# Editing a nanobody against a Streptomyces muconolactone isomerase domain protein

The target is a muconolactone isomerase domain-containing protein from Streptomyces: METPNTPDSGDEEHAVIAHFRLASDGFGDVDQRERIHEAEQAMEAATEKAGVGEVDGNEFGGGEAVVYAYGPDADALFKVLEPTLRSLPFRPAHILLRRGDSETRVDL

The starting binder is a 114-residue nanobody: QVQLQESGGGLVQAGGSLRLSCAASGSGVFFPRMGWYRQAPGKQREFVAISKILGDEYAGSVKGRFTISRDNAKNTVYLQMNSLEPEDTAVYYCNVVRRGVDYWGQGTQVTVSA

Folding the sequences together gives this model.
Amino acid sequence: METPNTPDSGDEEHAVIAHFRLASDGFGDVDQRERIHEAEQAMEAATEKAGVGEVDGNEFGGGEAVVYAYGPDADALFKVLEPTLRSLPFRPAHILLRRGDSETRVDL
Amino acid sequence: QVQLQESGGGLVQAGGSLRLSCAASGSGVFFPRMGWYRQAPGKQREFVAISKILGDEYAGSVKGRFTISRDNAKNTVYLQMNSLEPEDTAVYYCNVVRRGVDYWGQGTQVTVSA
Repeated sequence: METPNTPDSGDEEHAVIAHFRLASDGFGDVDQRERIHEAEQAMEAATEKAGVGEVDGNEFGGGEAVVYAYGPDADALFKVLEPTLRSLPFRPAHILLRRGDSETRVDL
Repeated sequence: QVQLQESGGGLVQAGGSLRLSCAASGSGVFFPRMGWYRQAPGKQREFVAISKILGDEYAGSVKGRFTISRDNAKNTVYLQMNSLEPEDTAVYYCNVVRRGVDYWGQGTQVTVSA
């Protein structure tokens, strides 16, 4: 019986993409951006500690903020990120979980 | 390692149209930013357009004439160029940014004759 030594995961990468509606239009105010950046730092530390991936970056615009992260398993990644993402006060908010060619949405 | 392959360049008369394509390597890989730059002979490379999660942005000189779009299933970004002018003559480069690293294609030549 063949052991699971076949390289089949090297090209596949999952993503967690979190969208938040800010209270202000445009790029948000300083406090809103600082809160997003603080959450990003906490998520980066949590993903590093758990070994589930990395937080890449964010975007602001149109009264929205987006934070995105990558890893081999979107479910494991989201499990680690979820407490911080749900702690943010900005609503409406949702998460896109990308697994290869598929994408699912989780409302917060 | 991201590899980019541009296509669709060519020679066209002023007022004409071209559509550029850029395919990025990596099935299913998420690319938050994909875009286009151009470089005319003797000039610095300049921004043309970018497709981002929260929307598209254009250089002022092309706004209203060029349209960026993407097909995430194919990891391909497109640049529809209408109402071309001789000043649009340049090598057009596809750009992707991930984890703070810029990746560039080899470029595709666009030549607009008067």

Residues are numbered sequentially along each chain, not by an antibody scheme. The site lies mainly on the target's strands, where Ala15, Ile17, Val66, Tyr68 and Tyr70 offer nonpolar surface alongside the acidic Glu13, Glu54, Asp56 and Glu59. The nanobody meets it with Phe30, Pro32 and Arg33 in CDR1, Ile53 and Leu54 in CDR2, and Arg98 and Arg99 in CDR3.

Every structure here is a prediction, and every verdict on binding is computed from those structures rather than measured. Each mutant is made from and compared with the parent sequence, meaning the best design so far.

## 1. R99L

R99L is predicted to impair binding severely. In the parent, CDR3's Arg99 forms salt bridges with target Glu13 and Glu54, packs against Tyr70 and hydrogen-bonds to Asp56 through its backbone. The mutant has no reliable pose, which suggests that this parent cannot spare the positive charge without compensation.

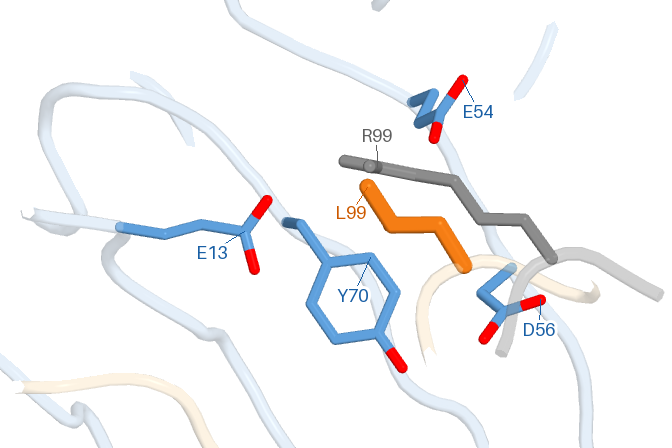
R99L laid onto the parent's pose near Glu13, Glu54, Asp56 and Tyr70, with the old side chain gray, the new one orange and target residues blue. The close-ups each come from a single predicted structure, whose polar contacts are dashed; the description keeps to bonds found in a majority of the models.

## 2. L54N

With L54N, the modelled interaction gets much weaker. Leu54 in CDR2 lies against target Glu59, Phe60, Gly61, Glu64 and Val66, and its backbone hydrogen-bonds to Glu59. Asparagine is similar in size but polar, and the mutant finds no dependable placement, so nonpolar packing probably matters here.

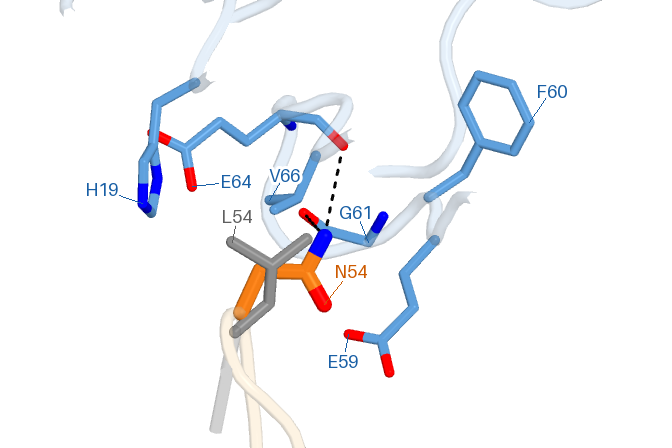
L54N beside target Glu59, Phe60, Gly61, Glu64 and Val66.

## 3. F30I, I53L and R99N

Together, F30I, I53L and R99N are expected to hurt badly. The parent's Phe30 covers target Ala15, Ile17, Tyr68, Tyr70 and Arg98, while Ile53 rests on Glu59, Val66 and Tyr68. The edits remove a ring, move a branch point and neutralize Arg99. No credible complex emerges, and the blame cannot be divided.

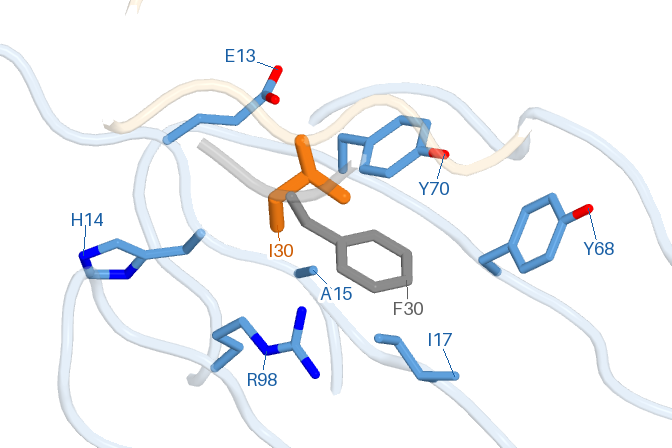
F30I with target Ala15, Ile17, Tyr68, Tyr70 and Arg98.

## 4. V29L and V97R

V29L with V97R is predicted to leave binding about unchanged. Leu29 packs against target Glu13, which valine only grazed, and Arg97 just reaches Asp56. Binder Gly28 gains a backbone hydrogen bond with Glu13, but Arg33 loses its bond to target Asn58 and Leu54 leaves Gly61. Gains and losses may cancel, and the parent stays.

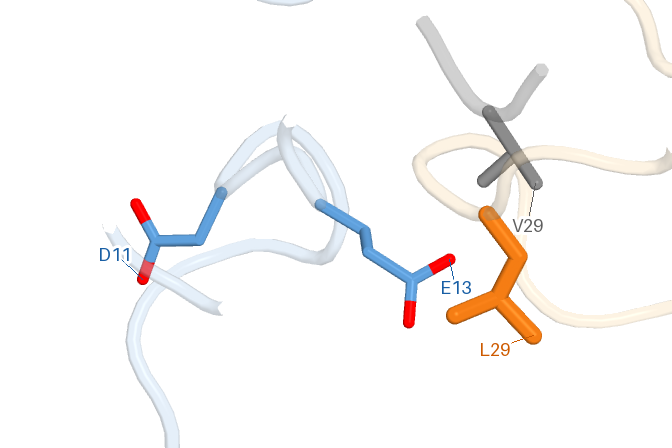
V29L near target Asp11 and Glu13.

## 5. L54P

L54P is predicted to diminish binding sharply, and no trustworthy pose results. Proline constrains the backbone and has no amide hydrogen, which could disturb the bond to target Glu59. It also lacks leucine's reach across the Phe60 and Val66 patch.

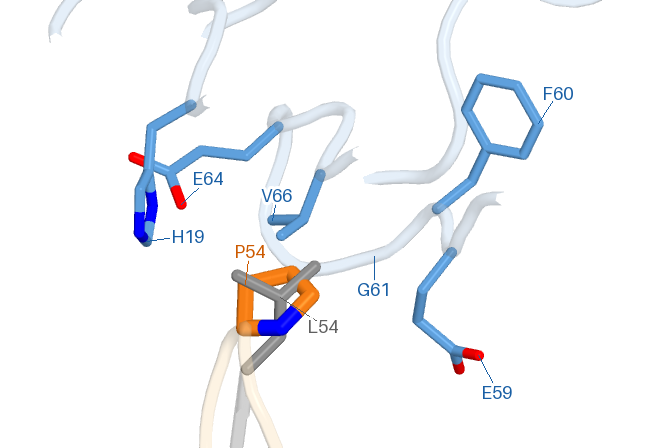
L54P beside target Glu59, Phe60, Glu64 and Val66.

## 6. I53Q and L54G

The modelled interaction gets far weaker under I53Q and L54G, with no convincing pose. Glutamine brings a polar group to the spot facing target Val66 and Tyr68, and glycine removes the neighboring side chain. Losing CDR2's nonpolar pair is a plausible cause, though neither edit is isolated.

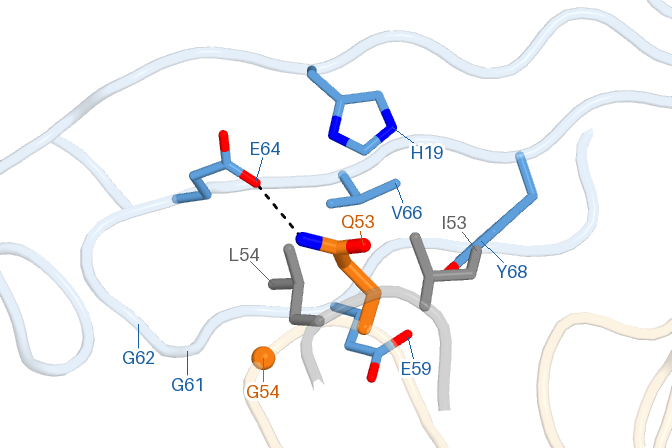
I53Q and L54G near target Glu59, Glu64, Val66 and Tyr68.

## 7. G28P and I53F

G28P plus I53F is expected to hurt. Pro28 skims target Glu13, as glycine did. Phe53 keeps isoleucine's contacts and adds Ile17, so the contacts do not explain the decline. A crowded ring or a stiffened CDR1 could be responsible.

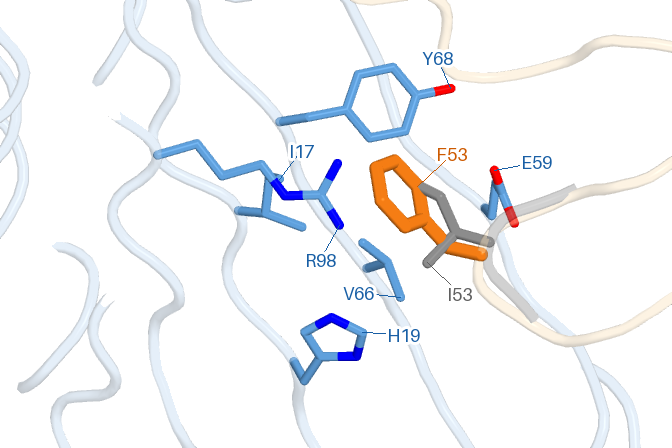
I53F among target Ile17, Glu59, Val66 and Tyr68.

## 8. G28S, R99L and G100R

The combination of G28S, R99L and G100R is predicted to improve binding. Leu99 gives up arginine's salt bridges but packs on target Glu54, Asp56 and Tyr70 and keeps the backbone bond to Asp56. Arg100, replacing a glycine that only brushed Asp56, forms salt bridges with Glu40 and Glu44. Ser28 still just grazes Glu13, while binder Val29 now packs on it. Binder Arg33 trades its Asn58 bond for a salt bridge with Asp56.

R99L alone was very costly, so its partners make the difference, most plausibly by restoring the charge at position 100. This mutant becomes the parent sequence.

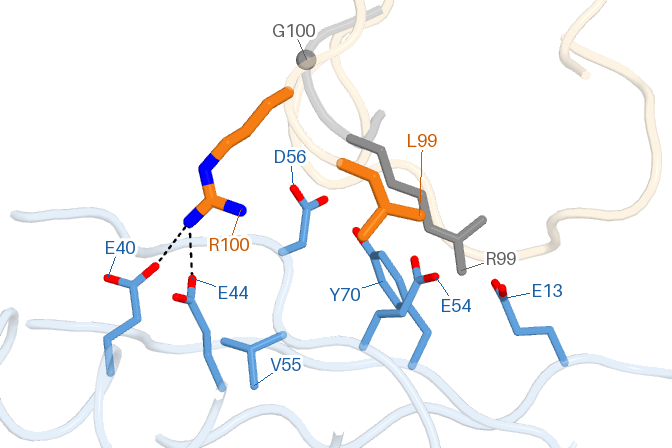
R99L and G100R with target Glu13, Glu40, Glu44, Glu54, Asp56 and Tyr70.

## 9. R33P and L54W

R33P with L54W is predicted to impair binding heavily, leaving the pose uncertain. Proline can supply neither Arg33's salt bridge with target Asp56 nor its hydrogen bond to Tyr68. Tryptophan may be too large for leucine's place. Either edit could account for the loss.

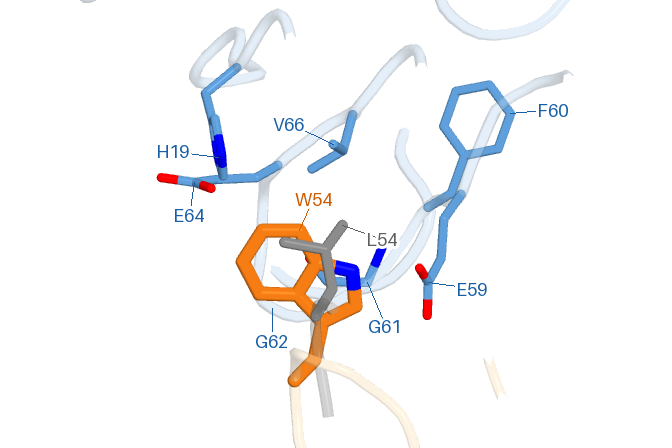
L54W beside target Glu59, Phe60, Glu64 and Val66.

## 10. R98L

R98L makes the modelled interaction much weaker. Binder Arg98 pairs with target Glu13 and packs on Tyr70. Leucine might manage the packing but cannot form the salt bridge, and the absence of a reliable pose suggests that this charge anchors CDR3.

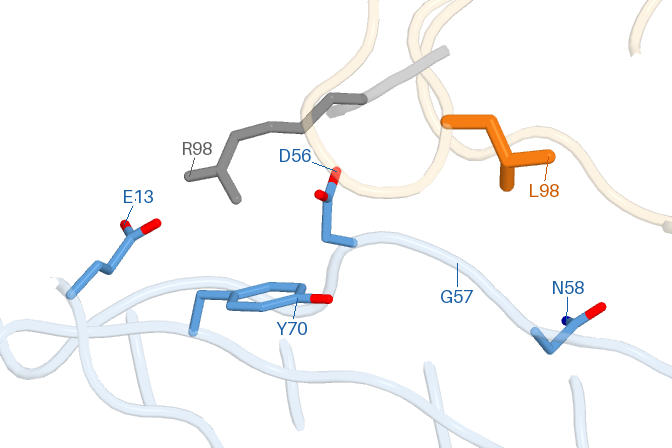
R98L near target Glu13, Asp56 and Tyr70.

## 11. I53M

I53M is predicted to diminish binding. Methionine keeps target Tyr68 and the backbone bond to Glu59, and reaches Ile17, but stops packing on Glu59 and Val66. Binder Arg33 also loses its hydrogen bond to Tyr68. Isoleucine's compact, branched shape seems to fit better than a flexible chain.

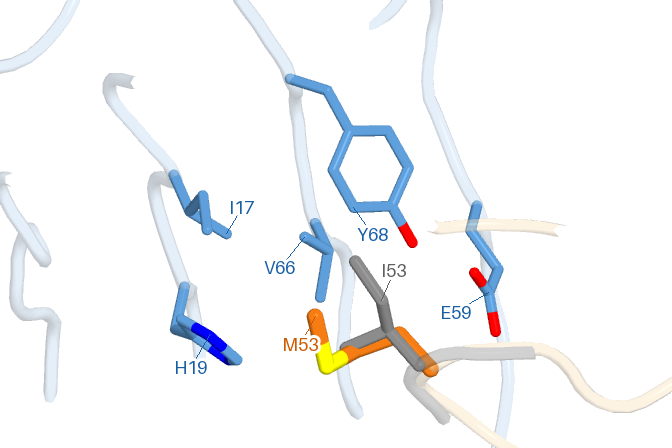
I53M among target Ile17, Glu59, Val66 and Tyr68.

## 12. P32V and V97R

P32V and V97R together are expected to help. Val32 packs on target Tyr68 and Tyr70, where proline met only Tyr68. Arg97 lightly touches Asp56, whereas valine had no steady contact. Binder Ser28 gains a backbone bond with Glu13, and Ile53 reaches Ile17. A better-seated CDR1 is a reasonable inference, although the added charge may also suit this acidic surface. Both edits enter the parent sequence.

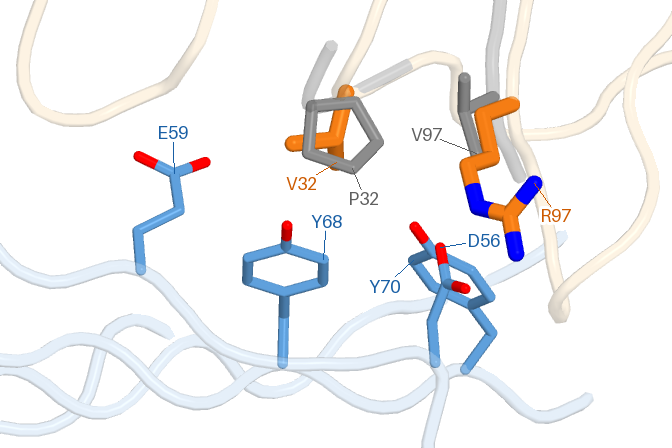
P32V and V97R with target Asp56, Glu59, Tyr68 and Tyr70.

## 13. F30M, I53V and R100D

F30M, I53V and R100D are jointly predicted to impair binding greatly, and the pose shifts. Met30 still packs widely but loses the backbone bond to target Glu13, and binder Val29 no longer packs on that residue. The shorter Val53 gives up Ile17 and Tyr68. Asp100 forfeits the salt bridges to Glu40 and Glu44 and puts negative charge near Asp56. All three may contribute.

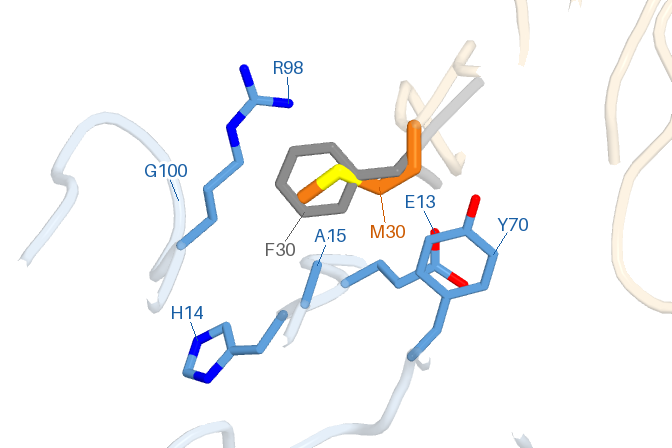
F30M near target Glu13, His14, Ala15, Tyr70 and Arg98.

## 14. F31I

With F31I, the modelled interaction gets stronger. Neither side chain makes steady contact with the target, so contacts offer no explanation; an effect on the shape of CDR1 is possible. The edit is carried forward.

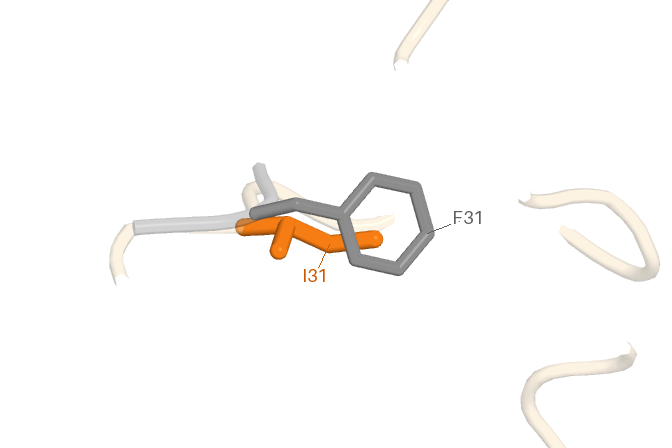
F31I, with no target residue close enough to be drawn.

## 15. V29R, R97I and L99R

V29R, R97I and L99R are expected to hurt considerably. Arg29 only skims target Asp11, Glu12 and Glu13, and Ile97 loses the light touch on Asp56. Arg99 regains a salt bridge with Glu54, but not Glu13, and lacks leucine's packing on Asp56 and Tyr70. Binder Ser28 also loses its bond to Glu13. Adding arginines near acids is evidently no guarantee of a predicted gain.

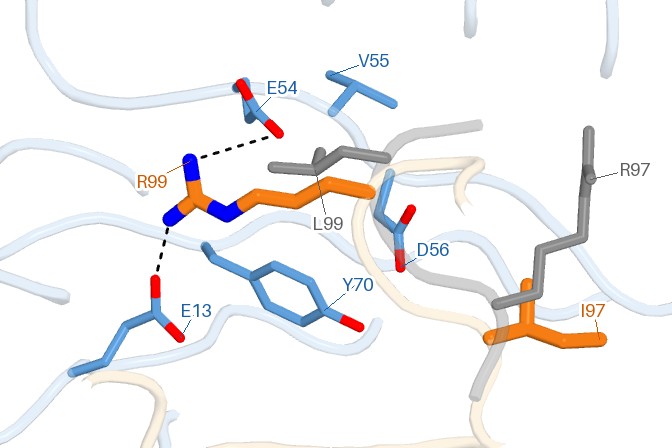
L99R and R97I with target Glu13, Glu54, Asp56 and Tyr70.

## 16. R97W and R98N

R97W with R98N is predicted to diminish binding drastically, and no dependable pose remains. Tryptophan puts a bulky, neutral ring near target Asp56, and asparagine cannot replace the salt bridge to Glu13. The result agrees with R98L, though Trp97 may share the blame.

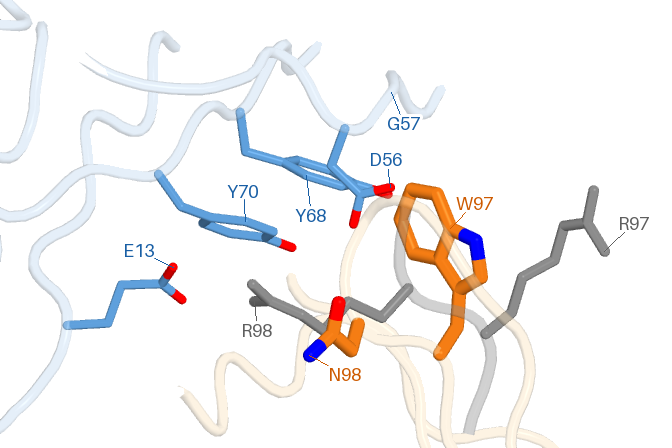
R97W and R98N laid onto the parent's pose near target Glu13, Asp56, Tyr68 and Tyr70.

## The resulting design

The best design is mutant 14, which carries G28S, F31I, P32V, V97R, R99L and G100R: QVQLQESGGGLVQAGGSLRLSCAASGSSVFIVRMGWYRQAPGKQREFVAISKILGDEYAGSVKGRFTISRDNAKNTVYLQMNSLEPEDTAVYYCNVRRLRVDYWGQGTQVTVSA

Its interface is confidently modelled, and it is predicted to bind far better than the starting nanobody.

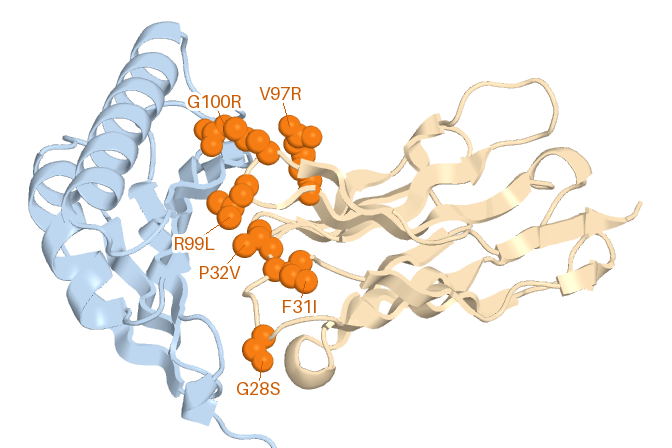
The final complex, with the target pale blue, the binder pale orange and side chains that differ from the start shown as orange spheres.

## What this target wants from a binder

The predictions favor nonpolar side chains of the right shape over the strands. Binder Phe30 covers target Ala15, Ile17 and Tyr70, Val32 meets both tyrosines, Ile53 fits against Ile17, Val66 and Tyr68, and Leu54 spans the Phe60 and Val66 patch. Backbone hydrogen bonds tie CDR1 to Glu13, CDR2 to Glu59 and CDR3 to Asp56.

Around that core, they favor arginines that reach specific acids: binder Arg33 to Asp56, Arg98 to Glu13 and Arg100 to Glu44. Leu99 is favored only in company with Ser28 and Arg100. Ile31 helps in the models without steady target contact.

The predictions argue most clearly against asparagine or proline at 54, methionine at 53, neutralizing Arg98, and neutralizing Arg99 on its own. Replacing Phe30 or Arg33, or putting an acid at 100, also looks unfavorable, though those edits appear only in combinations.